Client: The target is an endonuclease domain-containing protein from Caulobacteraceae.

Target sequence: MKAPALTTKRARALRARMSLPEVLLWRGLRGGRLADCKFRRQHPLGPYILDFYCDALKLALEIDGAGHDHPDNLRHDTRRDAWLASQGVRVIRIPAKAVLDNPDGVLLWLEETLRA

Starting minibinder: GDELVRVLAQVDFPGVPSSADVESFSLDVNGRRVDFSHFAYQRLPNRLRVVFQYRARRAAVLRPGHRAVARVRLRSGRVVTGEATRVRIQPRRR

In silico complex, binder last:
């Protein structure tokens, strides 16, 4: 009883840590596939966990709406953004809907952007 | 043919502080207001970079005078205009 319930809870927690948009994006990032940049997923940095992080570029990619349901307006998380900036970390934010609707377009645009 | 294609347009909005909150966007393509989705954004020092996705006829996009002009309204009430500096037709996969 307890082992199946704990295993199910652990599995549910792991699935909740990567939404479908995050899975789709990771498929194109993993193994240096995007512009030869090494991204790590769910990367802890200070008090935060970044969706995807490339240390060589000091670049975080964040899926907007993966943990918050705000479909229309850009939001500024002042505390998080200020802290990341203090560490020299740049952030590109990608709406979850864009990844779901057009993952190949997102990856194409990111590759062109990273290679520039 | 004159098919509809997905178009990605990158716009930089100058003079937008990294702390500025956005209220809304609008996009005009070749002088007409179009429906779009915003595709990615990056807050840069004193500018906001946004990539818009819209659909347009392939021939219209390939025309030398094709223009995408966006506006951002900030919560402060400021409106900033930017013209797309990169416009790409997303290739169809084969």
């Amino acid at each position: 009883m307890k082992a199946p319930a704990l295993t199910t809870k652990r599995a549910r927690a792991l699935r909740a840590r990567m939404s479908l948009p995050e899975v789709l994006l990771w498929r194109g990032l993993r193994g240096g596939r995007l512009a030869d940049c090494k991204f790590r997923r769910q990367h802890p940095l200070g008090p935060y966990i970044l969706d995807f992080y490339c240390d060589a570029l000091k670049l975080a990619l964040e899926i907007d709406g993966a943990g918050h349901d705000h479909p229309d307006n850009l939001r500024h998380d002042t505390r998080r953004d200020a802290w990341l900036a203090s560490q020299g970390v740049r952030v590109i934010r990608i709406p979850a809907k864009a990844v779901l609707d057009n993952p190949d377009g997102v990856l194409l645009w990111l590759e062109e952007t990273l290679r520039a | 043919g004159d098919e509809l294609v997905r178009v990605l347009a990158q716009v930089d909005f100058p003079g937008v502080p990294s702390s500025a909150d956005v209220e809304s966007f609008s996009l005009d393509v070749n002088g007409r207001r179009v429906d779009f989705s915003h595709f990615a954004y990056q807050r840069l020092p004193n500018r906001l970079r946004v990539v818009f996705q819209y659909r347009a006829r392939r021939a219209a996009v390939l025309r030398p005078g094709h223009r995408a002009v966006a506006r951002v309204r900030l919560r402060s009430g400021r409106v900033v205009t930017g013209e797309a500096t990169r416009v790409r037709i997303q290739p169809r996969r084969r």

Consultant: All structures and binding changes here are computed predictions, unconfirmed by measurement.

Client: Explain what V22Y does to binding.

Consultant: It leaves predicted binding about the same, so the starting design remains the parent. The binder's loop residue Val22 rests against the target's Leu74, whereas tyrosine finds no steady partner. Binder Phe25 and Tyr41 also lose touch with Leu74, and the contacts don't explain why this costs so little.

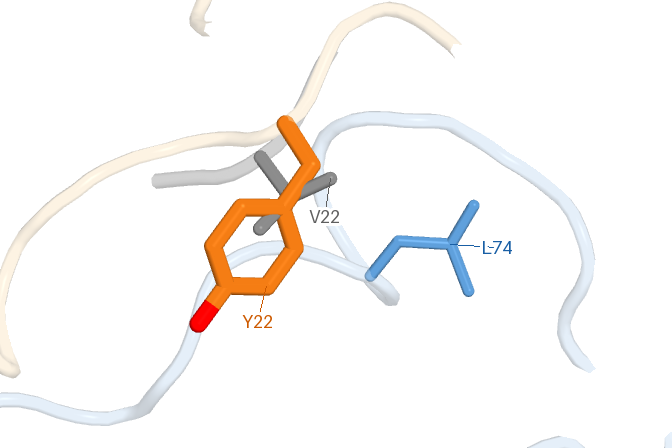
V22Y beside target Leu74, with the old side chain gray, the new one orange and the target blue. These views use one predicted model apiece and draw its polar contacts as dashes; a bond that most other predictions lack is treated as absent in the text.

Client: True or false: F25M strengthens binding to the target.

Consultant: False; predicted binding gets much weaker, and the parent stays. On the binder's second strand, methionine still meets target Leu74, as phenylalanine does. Elsewhere, binder Arg6 and Phe39 lose target Asn102, while binder His38 gains target Ala98 and Asp101. The rigid ring may help position the wider interface in a way a flexible chain cannot.

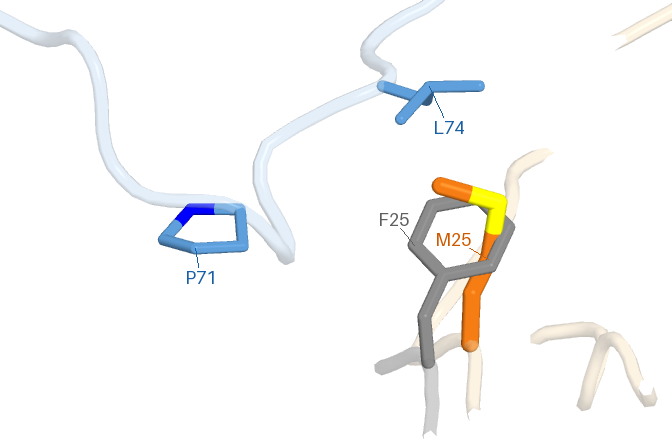
F25M with target Pro71 and Leu74.

Client: Tell me whether Y41R affects how the binder binds.

Consultant: It seems to: modelled binding weakens sharply. Tyr41, on the binder's third strand, hydrogen-bonds to target Asp64, lies against Asp64, Leu74 and Arg93, and pairs its backbone with that of Arg93. Arginine keeps most of this and forms a salt bridge to Asp64, yet apparently cannot replace the ring's fit. Tyrosine stays.

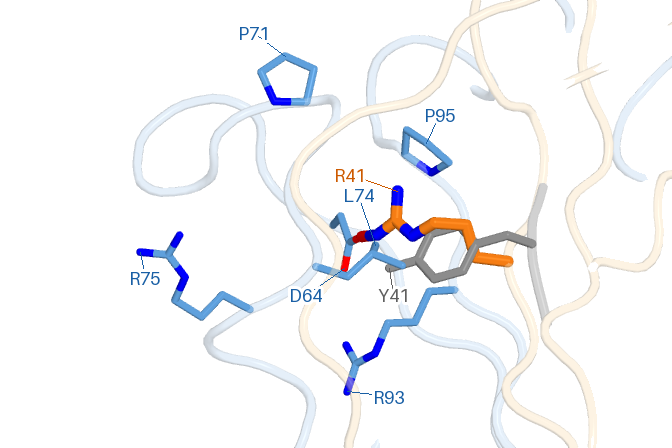
Y41R with target residues including Asp64, Leu74 and Arg93.

Client: What does A40K do to binding?

Consultant: It severely impairs predicted binding and is dropped. The binder's Ala40, also on strand three, sits against target Trp109. The mutant cannot be placed reliably, so its contacts are unknown, but a long, charged chain plausibly fits badly where a methyl group meets an aromatic ring.

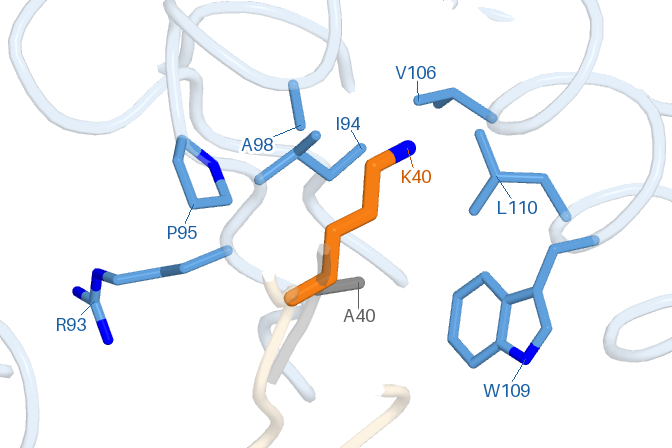
A40K laid onto the parent's pose, near target Ile94, Val106 and Trp109.

Client: True or false: Y41L strengthens binding.

Consultant: False; computed binding is far weaker, so tyrosine stays again. Leucine retains the contact with target Leu74 and the backbone bond to Arg93, but loses Asp64 and the packing against Arg93. Both replacements preserve the backbone pairing, which suggests that this site also needs tyrosine's combination of flat ring and hydroxyl.

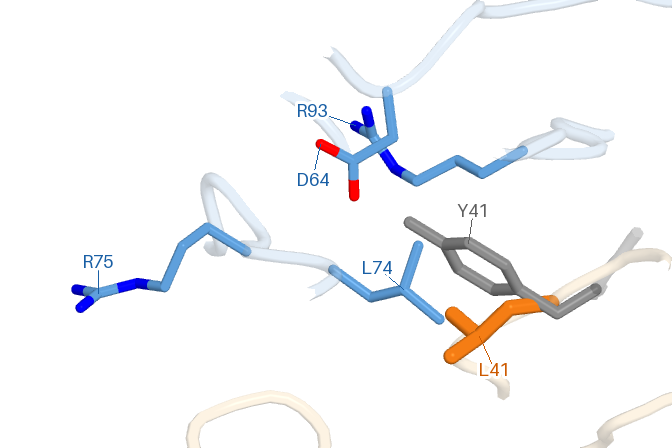
Y41L with target Asp64, Leu74, Arg75 and Arg93.

Client: Do V22A and F39W together affect binding?

Consultant: They seem to: predicted binding weakens, and neither is kept. Binder Ala22 only grazes target Asn73 and Leu74. On strand three, Trp39 keeps phenylalanine's contacts with target Gly105 and Val106 and trades Asn102 for Ala98 and Trp109. Meanwhile binder Ala40 loses Trp109 and binder Arg6 loses Asn102. The larger ring may crowd its neighbours, though either edit could be responsible.

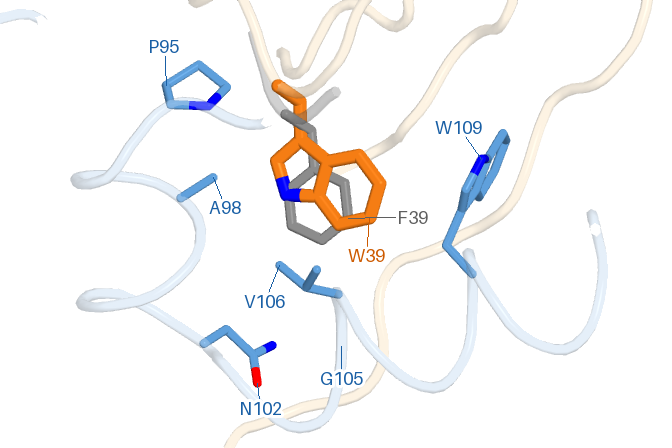
F39W with target residues including Ala98, Gly105, Val106 and Trp109.

Client: Explain what L8E does to binding.

Consultant: It is predicted to impair binding greatly, so the parent stands. Leu8, on the binder's first strand, only brushes target Gly105 and Trp109, yet the glutamate mutant has no dependable bound arrangement. A charge may be costly beside this nonpolar patch, or leucine may support the binder's own fold.

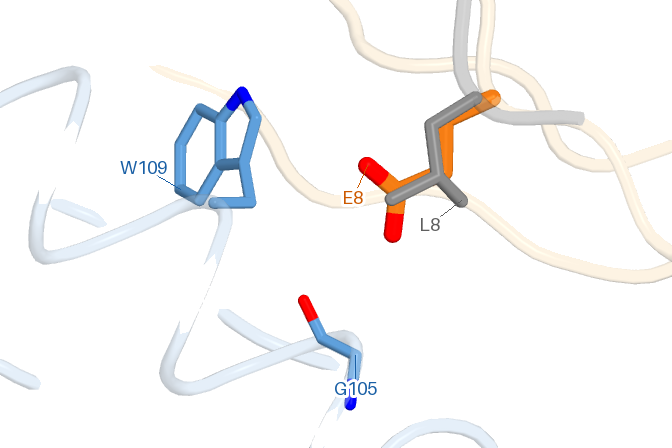
L8E with target Gly105 and Trp109.

Client: True or false: R43L with H66F strengthens binding.

Consultant: True, predicted binding improves, and this mutant becomes the parent. Arg43, on the binder's third strand, lies against target His76, whereas leucine just skims Asp81. Binder loop position 66 has no steady target contact before or after. Binder Arg86 gains target Trp109, while binder Ser18 and Phe39 lose His76 and Asn102 respectively. These contacts don't readily explain the gain, and neither edit can take the credit alone.

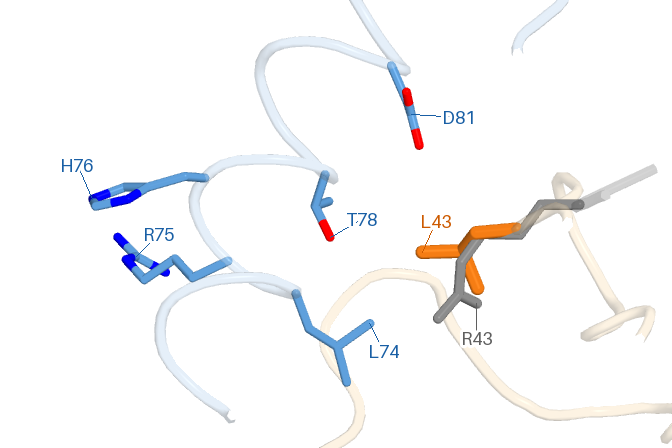
R43L with target residues including His76, Thr78 and Asp81.

Client: Tell me whether L8V affects binding.

Consultant: It seems to: computed binding falls steeply, and leucine stays. In the new parent, binder Leu8 presses against target Trp109; with valine, no trustworthy complex emerges. Since valine is also nonpolar, charge alone cannot explain this position's sensitivity. Leucine's reach or shape probably matters.

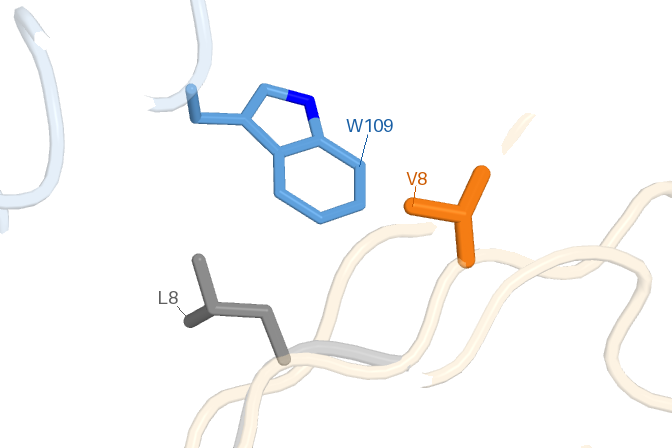
L8V laid onto the parent's pose, beside target Trp109.

Client: What do Q42F and V51Y do together?

Consultant: They badly impair predicted binding, and both are discarded. The binder's Gln42 lightly touches the target strand from Arg90 to Ile92, and its Val51, on strand four, meets target Trp109. The mutant's placement is too uncertain to assign contacts. Two added rings may overfill the interface, but their effects can't be separated.

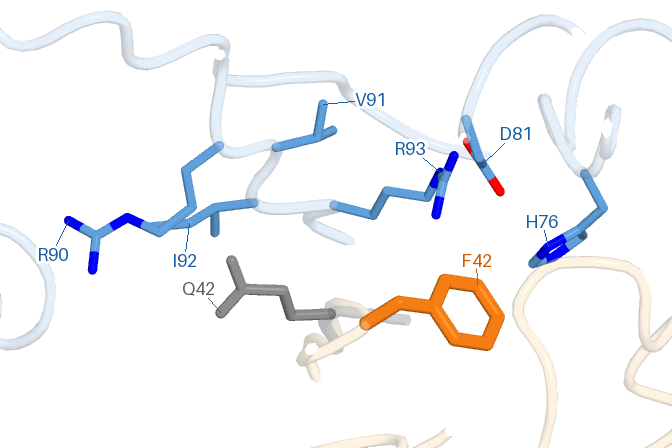
Q42F with target residues including Arg90, Val91 and Ile92.

Client: True or false: E23I with F39R strengthens binding.

Consultant: False; binding is expected to be much weaker, and the parent is unchanged. Binder Glu23, on strand two, has no steady target partner, while Phe39 covers target Gly105, Val106 and Trp109. The mutant settles into no reliable pose. Putting a charge against that nonpolar helix face is a plausible cause, although E23I may contribute.

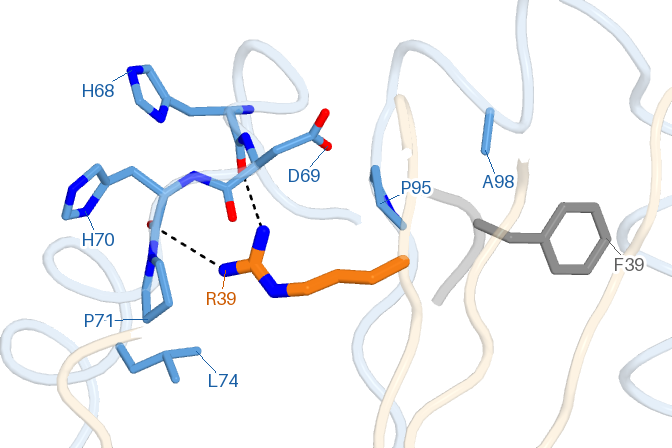
F39R with target residues including His68, Pro71, Leu74 and Pro95.

Client: Does D21W affect binding?

Consultant: It seems to: modelled binding weakens greatly, so the edit is dropped. The binder's loop residue Asp21 makes no lasting target contact, whereas tryptophan reaches target Asp72 and Arg75. The added contacts don't explain the loss; perhaps aspartate suits the loop's shape or its exposure to water.

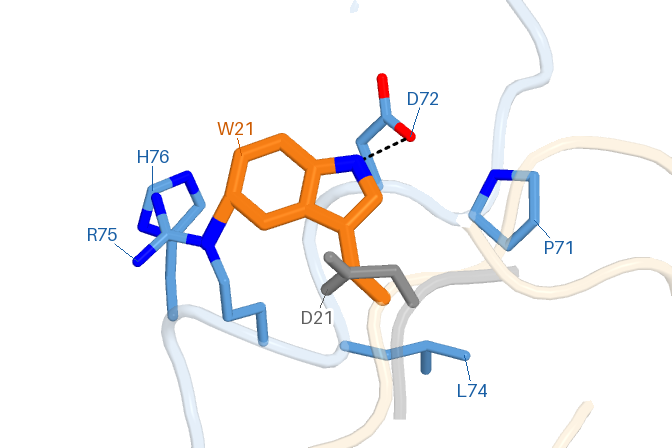
D21W with target residues including Asp72 and Arg75.

Client: Explain what L8A and R88F do together.

Consultant: They strongly impair predicted binding, and neither carries forward. Shortening binder Leu8 removes its contact with target Trp109. On the binder's seventh strand, replacing Arg88 exchanges a salt bridge to target Glu112 for packing against Leu108 and Trp109. The loss fits the earlier sensitivity of position 8, but the missing salt bridge may matter too.

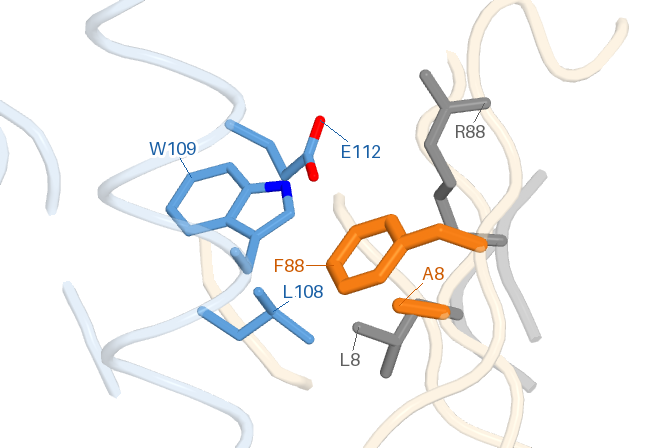
R88F and L8A with target Leu108, Trp109 and Glu112.

Client: True or false: H38I strengthens binding.

Consultant: True, computed binding improves, making this mutant the parent. His38, on the binder's third strand, only grazes target His68, Pro95 and Ala98. Isoleucine packs against Pro95, and binder Arg93 gains a hydrogen bond to the backbone of target Asp101. A branched, nonpolar side chain likely suits both the strand and proline's hydrocarbon ring.

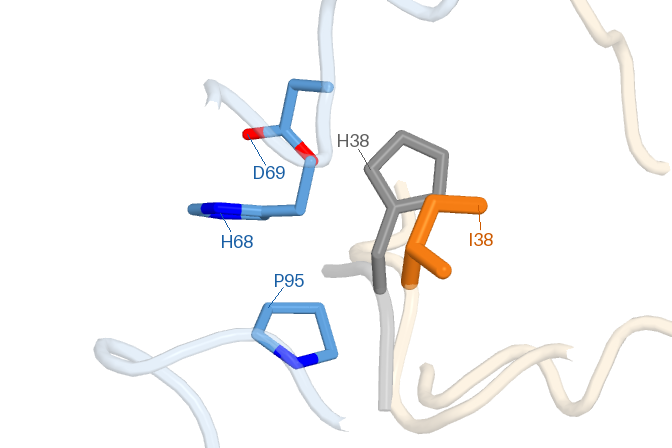
H38I with target His68, Asp69 and Pro95.

Client: Tell me whether S18K with Q42H affects binding.

Consultant: It seems to: predicted binding is far weaker, so the parent stays. Binder loop position 18 swaps a faint contact with target His76 for one with Thr78. His42 meets target Ile92 as glutamine does, and binder Arg88 loses its packing against target Glu112. Such small shifts don't account for so large a drop, or show which edit causes it.

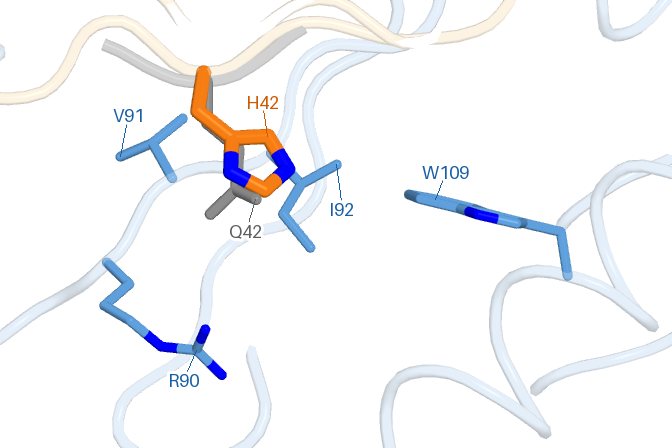
Q42H with target Arg90, Val91, Ile92 and Trp109.

Client: Explain what F39L does to binding.

Consultant: It enhances predicted binding and is kept. In this parent, binder Phe39 touches target Val106 and Trp109; leucine holds both and adds Gly105. Binder Leu8 shifts from Trp109 to Gly105, binder Gln10 gains a hydrogen bond to Trp109, and binder Arg6 gains packing against target Asn102, although binder Arg93 loses its bond to Asp101. A smaller nonpolar side chain may let the sheet sit better against the helix.

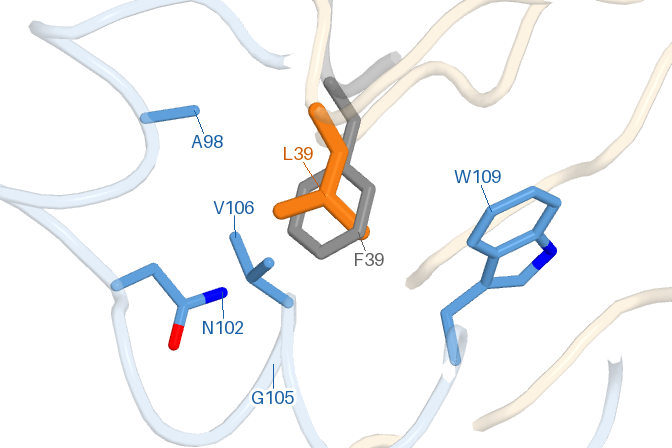
F39L with target residues including Gly105, Val106 and Trp109.

Client: Which design is best overall?

Consultant: The one carrying H38I, F39L, R43L and H66F. It is predicted to bind far better than the start, with a confidently modelled interface.

Final sequence: GDELVRVLAQVDFPGVPSSADVESFSLDVNGRRVDFSILAYQLLPNRLRVVFQYRARRAAVLRPGFRAVARVRLRSGRVVTGEATRVRIQPRRR

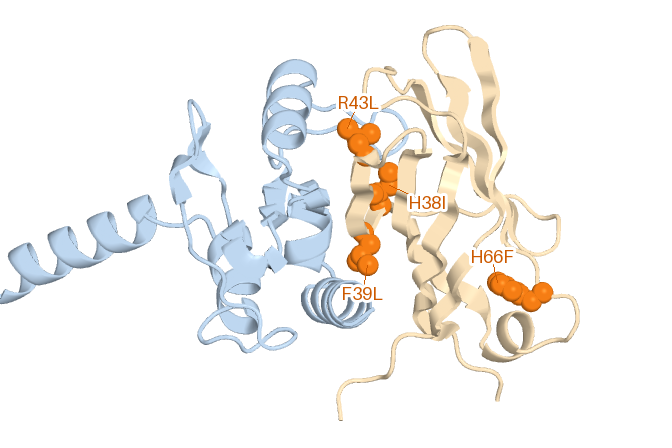
The final complex, with the target pale blue, the binder pale orange and side chains that differ from the start as orange spheres.

Client: What does this target want from a binder?

Consultant: The predictions favor an interface built around the binder's third strand. Tyr41 pairs backbones with target Arg93, hydrogen-bonds to Asp64 and joins binder Phe25 against target Leu74, and both positions do best with their rings. Medium-sized aliphatic side chains suit position 38, against target Pro95, and position 39, against target Gly105, Val106 and Trp109. Near that helix face, the predictions prefer a small alanine at 40 and leucine at 8. Leu43 and Phe66 are supported only as a pair.

Polar contacts surround this core: binder Arg6, Arg88 and Arg93 form salt bridges with target Asp101, Glu112 and Asp104 respectively, though no mutant isolates their value.

The predictions argue against charge at 8, 40 or 41, shortening Leu8, and tryptophan at 21. With less certainty, because those edits come in pairs, they also disfavor extra bulk or charge at 39 and rings at 42 or 51. Side chains that fit the available space appear to count for more than added contacts.